# A nanobody against a Legionella DUF1840 protein

The surface we are looking at belongs to a DUF1840 domain-containing protein from Legionella. It spans an exposed strand, one side of a neighboring helix, and a tail ending in valine, proline and phenylalanine. Our nanobody lays its CDR3 loop along the strand, while CDR1, CDR2 and the framework meet the tail.

The target: MLVTFRCDVYPDITMLDDVAIPLLKIMGHSGSVPGAIIAKDVPAALTRLKSAFKQENNSAELTISNPQSEEEDEDVSLETHAFPLIELFSCAAKEKCNILWDKGTKVPF

The starting nanobody: EVQLVESGGGLVQAGGSLRLSCAASGFTAINYIETWYRQAPGKEREWVAAINKDGILRYADSVKGRFTISRDNSKNTVYLQMNSLKPEDTAVYYCNVIDILAPGLYLHYWGQGTQVTVSS

Here is the predicted structure of the unmutated complex.
């Protein structure tokens, strides 16, 4: 299932729910779709999201027990997916906009 | 900063034709899809036509043979030629550019939409 995040001040972001829901939970949300974070709560959600990626970079068990494998790829993939969402939340915090998400529109290709 | 501006909408009789334009500025993505979507009142937004960076075209079944998407790279403009219009084609038509950041990760730029009304 695709999930699309929207606010008034950034392009819409569509990602798979198996990435979107964990990111919402990291931000302190239940992960329900559809959902919203009101403008006053956006800065706290953004802080949680940024802090989670600083914490993940210190995971020693990923680098030692399985050093060459998909665990490093998943950390990079998760951070890659989070980066545009961090930018959306940063813009929304700056402009004091609500953030909404719902089921994404299907893409023809 | 990316801006998409639609034009060419209006009121037309059934069987008539319209040509929509979408002028893009500030867009520099390498892997992208240019699309037209439409939304009728009380309905979900649906895609209509798409052209990818390689020029491959796709159409929704409801518009095949009647609508043609094209692109003029020199003007950064995408067109939707709509022929043999029907009342069920009545909708707000949105230009959309999809920046493919990774598999399953998309950034959508939307225009403001242009109204197309087809009367019987």
């Amino acid at each position: 299932m695709l999930v699309t995040f929207r606010c008034d001040v950034y392009p819409d972001i569509t990602m798979l729910d198996d990435v979107a829901i964990p990111l919402l939970k990291i931000m302190g949300h239940s992960g329900s779709v559809p959902g919203a974070i009101i403008a006053k709560d956006v800065p706290a959600a953004l802080t949680r999201l940024k802090s989670a990626f600083k914490q993940e970079n210190n995971s020693a068990e990923l680098t030692i027990s399985n050093p060459q494998s998909e665990e490093e790829d998943e950390d990079v993939s998760l951070e890659t997916h989070a980066f545009p969402l961090i930018e959306l939340f940063s813009c929304a915090a700056k402009e004091k906009c609500n953030i909404l998400w719902d089921k994404g529109t299907k893409v023809p290709f | 900063e990316v801006q998409l501006v639609e034009s060419g909408g209006g009121l037309v009789q059934a069987g008539g034709s319209l040509r929509l334009s979408c002028a893009a500025s500030g867009f520099t993505a390498i892997n992208y899809i240019e699309t037209w979507y439409r939304q009728a009142p009380g309905k979900e937004r649906e895609w209509v036509a798409a052209i990818n960076k390689d020029g491959i075209l796709r159409y929704a079944d409801s518009v095949k043979g009647r609508f043609t998407i094209s692109r003029d790279n020199s003007k950064n403009t995408v067109y939707l030629q709509m022929n043999s219009l029907k009342p069920e084609d009545t909708a707000v038509y949105y230009c959309n550019v999809i920046d493919i950041l990774a598999p399953g990760l998309y950034l959508h730029y939307w225009g403001q939409g242009t109204q197309v009304t087809v009367s019987s």

Every structure here, and every verdict on whether binding rises, falls or holds, comes from computation rather than measurement. Residues are numbered sequentially along each chain, not by an antibody scheme. Substitutions are always in the nanobody, and we compare each mutant with the baseline, the best design so far.

## Around the tail and the strand

We begin in CDR2 with asparagine 52 to serine. The asparagine rests against target Phe109. Predicted binding is about unchanged, and the baseline stays. Serine makes no lasting contact, which suggests that the asparagine contributes little.

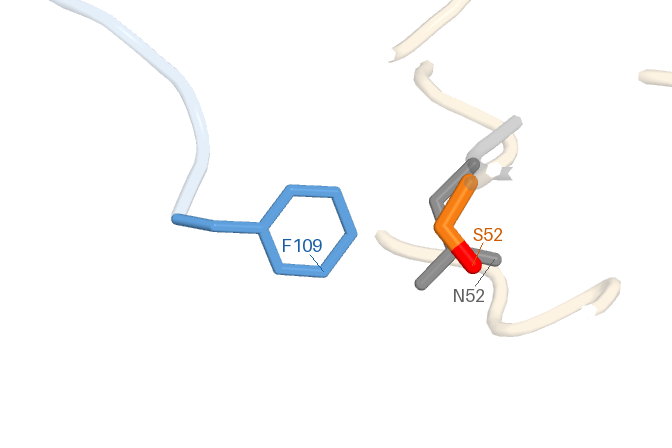
Asparagine 52 to serine near target Phe109, with the old side chain gray, the new one orange and target residues blue. The close-ups each come from a single predicted structure, whose polar contacts are dashed; a bond that most other predictions lack is treated as absent in the text.

Now we pair tyrosine 106 to isoleucine with tyrosine 109 to aspartate. The first tyrosine lies against target Thr14, sharing a backbone hydrogen bond with it, and the second covers target Pro11. This mutant is a much poorer predicted binder. It has no reliable modelled placement, and we cannot divide the blame.

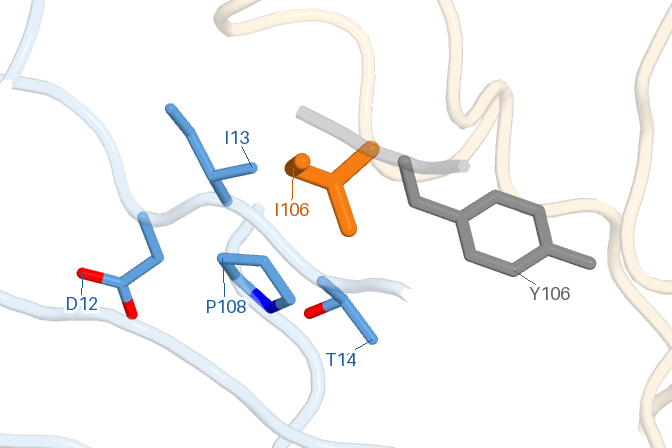
Tyrosine 106 to isoleucine, with target Asp12, Ile13, Thr14 and Pro108.

Back at the CDR2 contact with target Phe109, we take asparagine 52 to lysine. We get a better predicted binder, and a new baseline. Lysine also lies against the ring, perhaps helped by its long hydrocarbon stem. Elsewhere, binder Glu44 gains a salt bridge to target Lys103 and the framework grips more of the tail, so the benefit may be indirect.

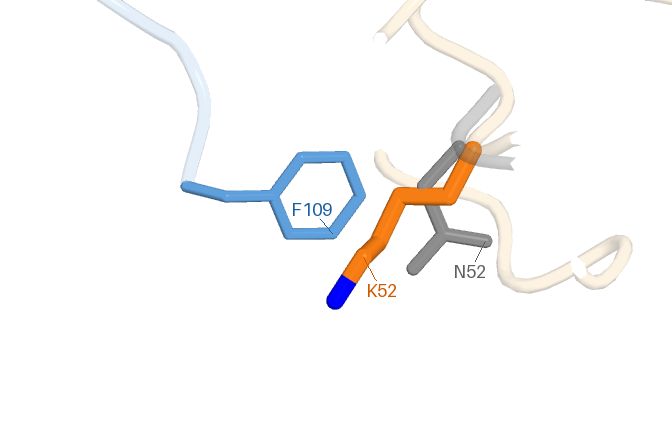
Asparagine 52 to lysine beside target Phe109.

## CDR3 between strand and helix

Next comes leucine 107 to phenylalanine, at a residue that leans on target Ile13. The result is a poorer predicted binder. The ring keeps that contact and also reaches target Pro84, so added contact is no guarantee. Its bulk may fit awkwardly between strand and helix.

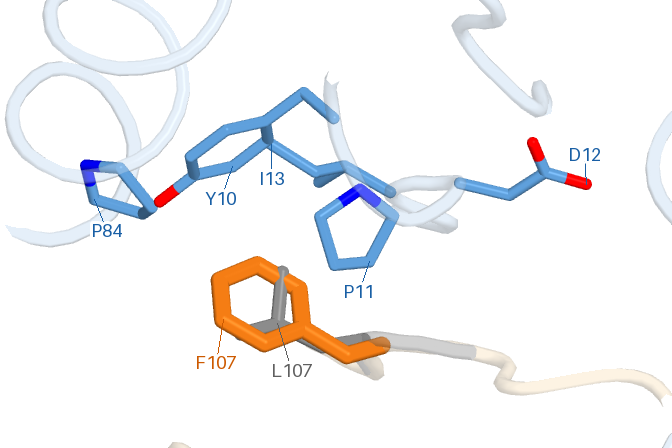
Leucine 107 to phenylalanine, with target Pro11, Ile13 and Pro84.

Here we combine proline 103 to valine with leucine 105 to serine. The proline has no steady partner, whereas the leucine nestles among target Met15, His81 and Pro84. The pair makes a poorer predicted binder. Valine grazes target His81 and serine hydrogen-bonds to it, but the leucine's packing and the Glu44 salt bridge are gone. Lost nonpolar contact is a plausible cause, though removing proline may also loosen the loop.

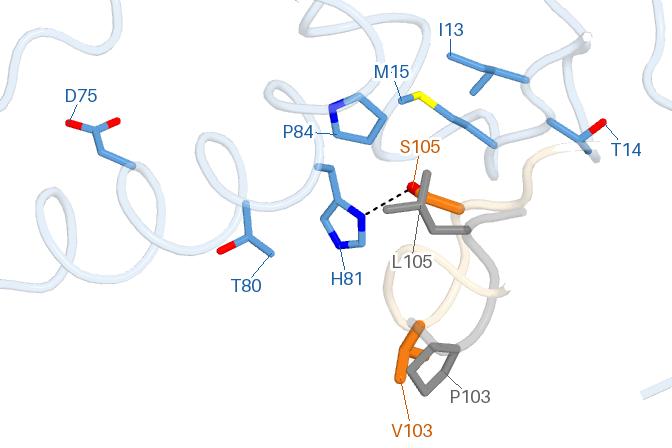
Leucine 105 to serine and proline 103 to valine, with target Met15, His81 and Pro84.

## CDR1 and the terminal phenylalanine

Isoleucine 33 to tryptophan changes another neighbor of target Phe109. This is a better predicted binder, and we carry it forward. Tryptophan meets the phenylalanine, as binder Ile98 and Ile100 now do, and binder Trp47 hydrogen-bonds to the backbone of target Val107. Binder Lys52 loses its contact and the Glu44 salt bridge disappears. The broad indole probably seats the tail in a more complete hydrophobic pocket.

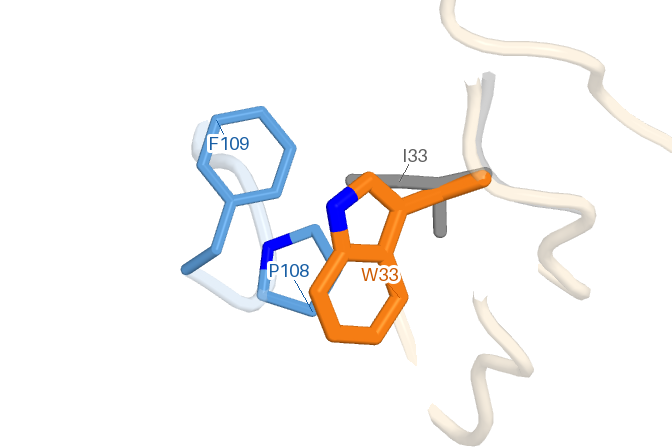
Isoleucine 33 to tryptophan, with target Pro108 and Phe109.

## The CDR3 turn

Consider glycine 104 to aspartate. The glycine only brushes target Thr14, Met15, Leu16 and His81. The mutant is a far poorer predicted binder, with no dependable bound arrangement. A charge may be costly beside these largely nonpolar neighbors.

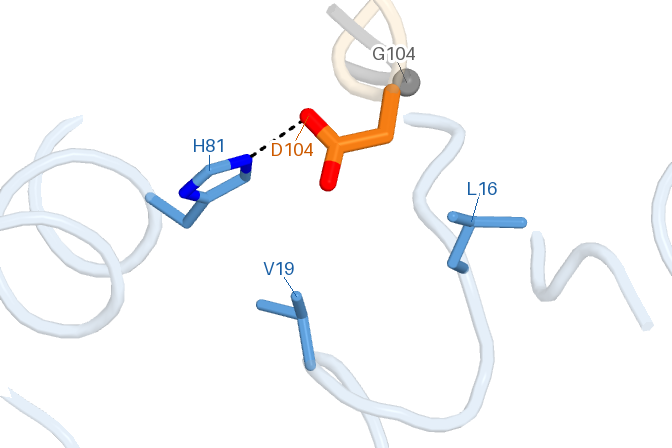
Glycine 104 to aspartate, with target Leu16, Val19 and His81.

At the same lightly touching position, we try glycine 104 to threonine. It is a comparable predicted binder, and the baseline keeps glycine. Threonine settles against target Leu16, while binder Ile98 slips off target Pro108. Apparently there is room here for a side chain.

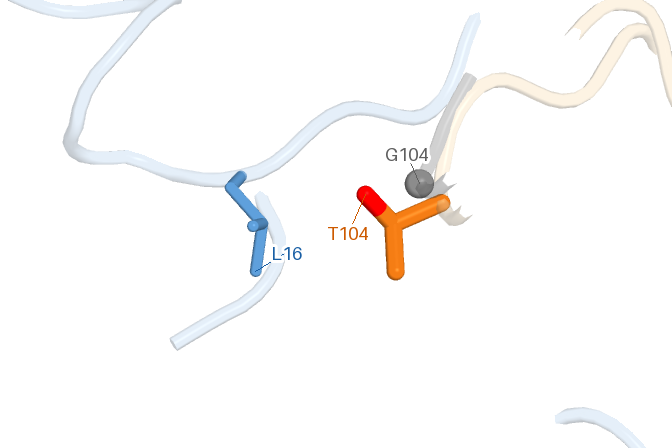
Glycine 104 to threonine beside target Leu16.

## The tail and the flanks of CDR3

We pair arginine 58 to lysine with histidine 108 to glutamine. The arginine now rests on target Pro108. The histidine touches target Asp12 and Thr105, hydrogen-bonding to the Asp12 backbone and to Thr14. Predicted binding holds about level, so neither is kept. Lysine preserves the packing and adds a hydrogen bond to the proline's backbone, while glutamine retains only the backbone bond. Some other tail contacts fade, and gains and losses may cancel.

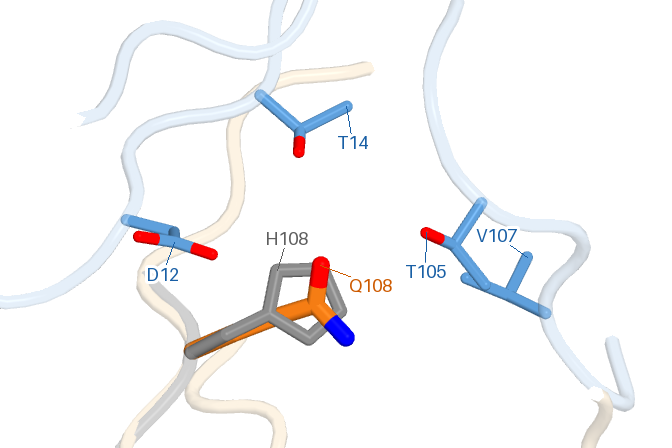
Histidine 108 to glutamine, with target Asp12, Thr14, Thr105 and Val107.

Then we have arginine 58 to tyrosine with leucine 101 to phenylalanine, replacing residues that contact target Pro108 and Pro84, respectively. Together they give a much poorer predicted binder. Tyrosine finds no steady partner, phenylalanine only skims Pro84, and binder Trp47 lets go of target Val107. Either rigid ring could be a bad fit.

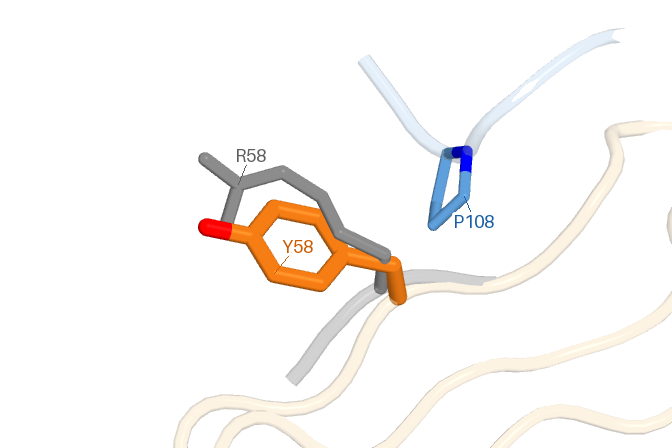
Arginine 58 to tyrosine near target Pro108.

What about tyrosine 106 to lysine on its own? In this baseline, the tyrosine bridges target Thr14 on the strand and Val107 and Phe109 on the tail. The mutant is a far poorer predicted binder and cannot be placed with confidence. A flexible, charged chain probably cannot replace a ring that ties those surfaces together.

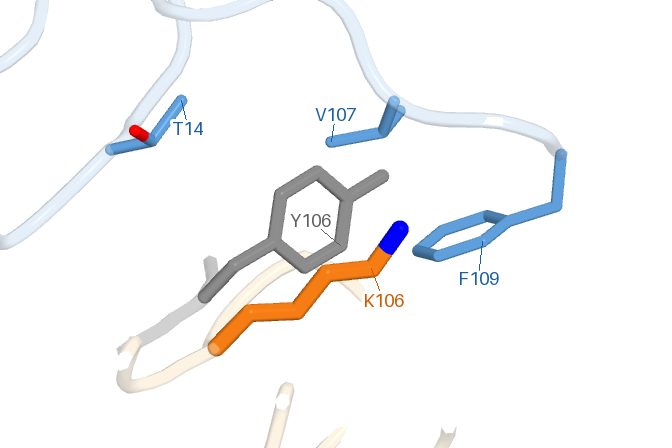
Tyrosine 106 to lysine, laid onto the earlier design's pose, with target Thr14, Val107 and Phe109.

Tyrosine 109 to glycine removes the ring covering target Pro11. Again we have a much poorer predicted binder, whose position is uncertain. Aromatic rings stack well on proline, and glycine may both forfeit that contact and slacken the end of CDR3.

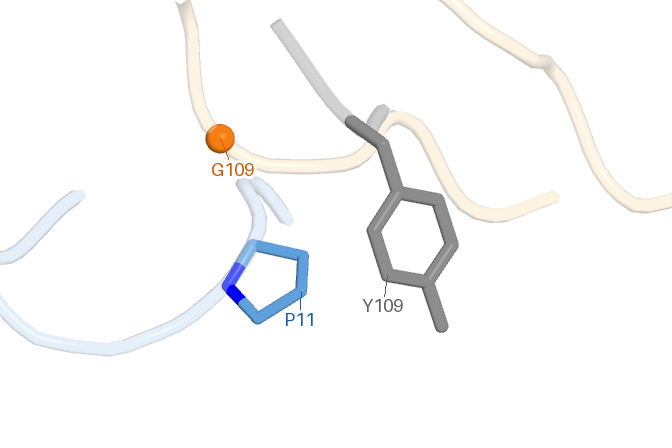
Tyrosine 109 to glycine, laid onto the earlier design's pose, beside target Pro11.

## CDR3 across the whole site

We combine isoleucine 100 to tryptophan with glycine 104 to serine. The isoleucine touches target Phe109, and the glycine skirts the strand and helix. What comes out is a far poorer predicted binder. Serine reaches target Leu16, but tryptophan makes no stable contact. Since the similar threonine is tolerated at 104, suspicion falls on the tryptophan, without proof.

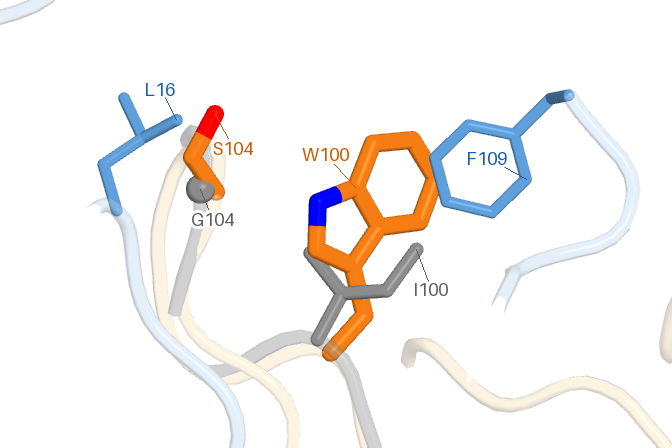
Glycine 104 to serine and isoleucine 100 to tryptophan, with target Leu16 and Phe109.

Now take isoleucine 56 to glutamate with glycine 104 to tyrosine. The isoleucine has no steady target contact at this stage, and the glycine has only its glancing ones. This mutant is a better predicted binder, and both substitutions enter the baseline. Glutamate stays clear of the target, while tyrosine spreads over target Leu2 and Leu16. Covering that hydrophobic patch is the likelier explanation, although neither substitution is tested alone.

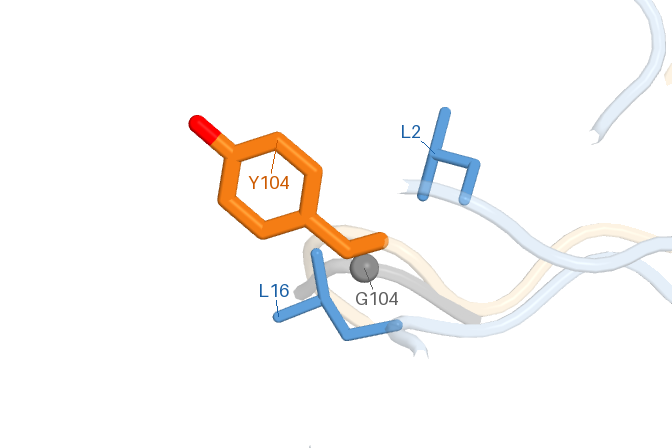
Glycine 104 to tyrosine, with target Leu2 and Leu16.

From there we try tyrosine 104 to threonine with tyrosine 106 to arginine. One ring covers those target leucines, and the other bridges strand and tail. The combination is a much poorer predicted binder. Threonine keeps target Leu16 and hydrogen-bonds to His81, but loses Leu2. Arginine makes hydrogen bonds with the backbones of target Thr14 and Phe109, while framework bonds to the tail vanish. The new polar contacts seem not to repay the lost aromatic packing.

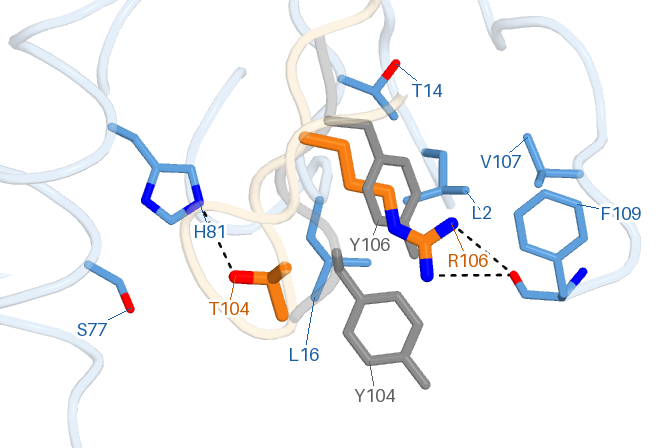
Tyrosine 106 to arginine and tyrosine 104 to threonine, with target Leu2, Thr14, Leu16, His81 and Phe109.

Another mutant joins isoleucine 98 to phenylalanine with tyrosine 106 to arginine. The isoleucine lies against target Val107, Pro108 and Phe109, sharing the tail with the tyrosine. It is a far poorer predicted binder, with no trustworthy model of the complex. Every mutant lacking binder Tyr106 fares badly, so we learn little about phenylalanine at 98.

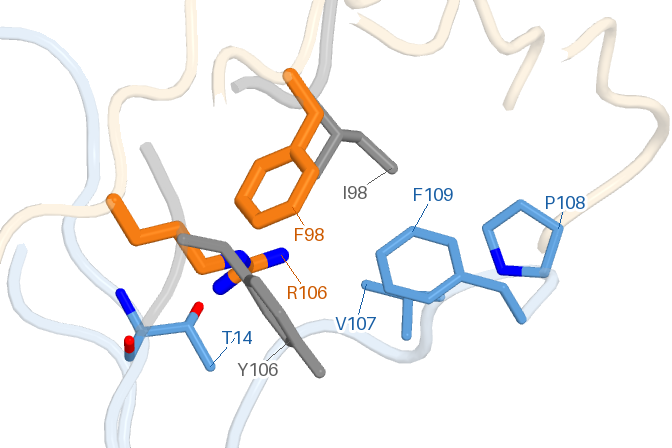
Tyrosine 106 to arginine and isoleucine 98 to phenylalanine, laid onto the earlier design's pose, with target Thr14, Val107, Pro108 and Phe109.

We also try leucine 105 to phenylalanine, at the contact with target Met15, His81 and Pro84. It is about as good a predicted binder, and leucine stays. The ring keeps the same partners, though binder Leu101 loses target Pro84 and some tail contacts lapse. This spot seems to accept either hydrophobic shape.

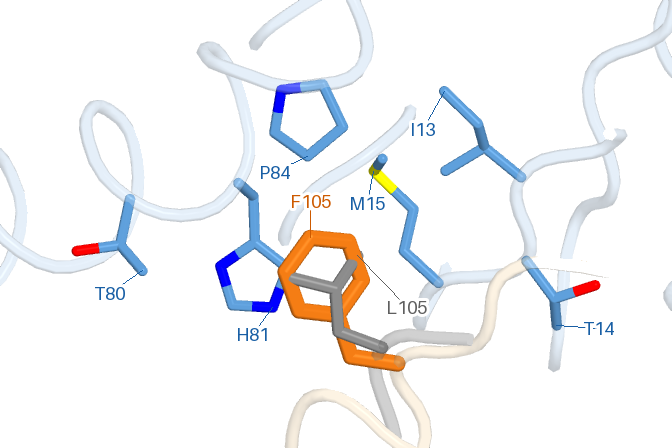
Leucine 105 to phenylalanine, with target Met15, His81 and Pro84.

## What this surface asks of a binder

The best design carries isoleucine 33 to tryptophan, asparagine 52 to lysine, isoleucine 56 to glutamate and glycine 104 to tyrosine. It is a far better predicted binder than the start, with a confidently modelled interface.

Its sequence: EVQLVESGGGLVQAGGSLRLSCAASGFTAINYWETWYRQAPGKEREWVAAIKKDGELRYADSVKGRFTISRDNSKNTVYLQMNSLKPEDTAVYYCNVIDILAPYLYLHYWGQGTQVTVSS

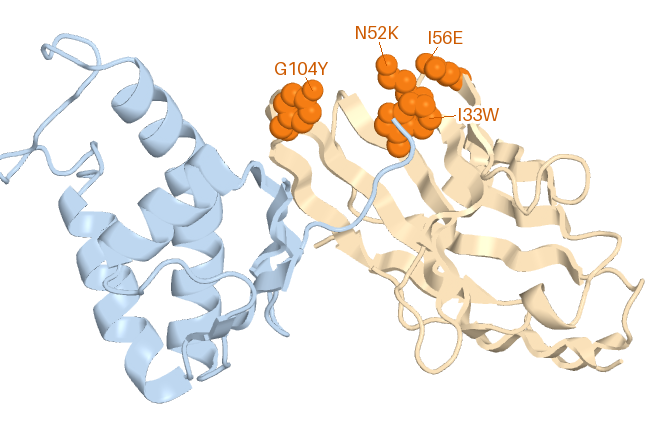
The final complex, with the target pale blue, the binder pale orange and side chains that differ from the start as orange spheres.

The predictions favor enclosing the target's tail, Val107 to Phe109, with aromatic and aliphatic side chains: binder Trp33, Trp47, Ile98, Ile100 and Tyr106. Along the strand, they favor backbone pairing with target Asp12 and Thr14, flanked by binder Tyr109 on target Pro11 and, less certainly, binder Tyr104 on target Leu2 and Leu16. Toward the helix, binder position 105 suits leucine or phenylalanine, while 107 prefers leucine.

They disfavor aspartate at binder position 104, phenylalanine at 107, and giving up the tyrosines at 106 and 109. Mutants that trade nonpolar packing for hydrogen bonds fare poorly, and added bulk appears to pay only where there is a hydrophobic surface to cover and room to cover it.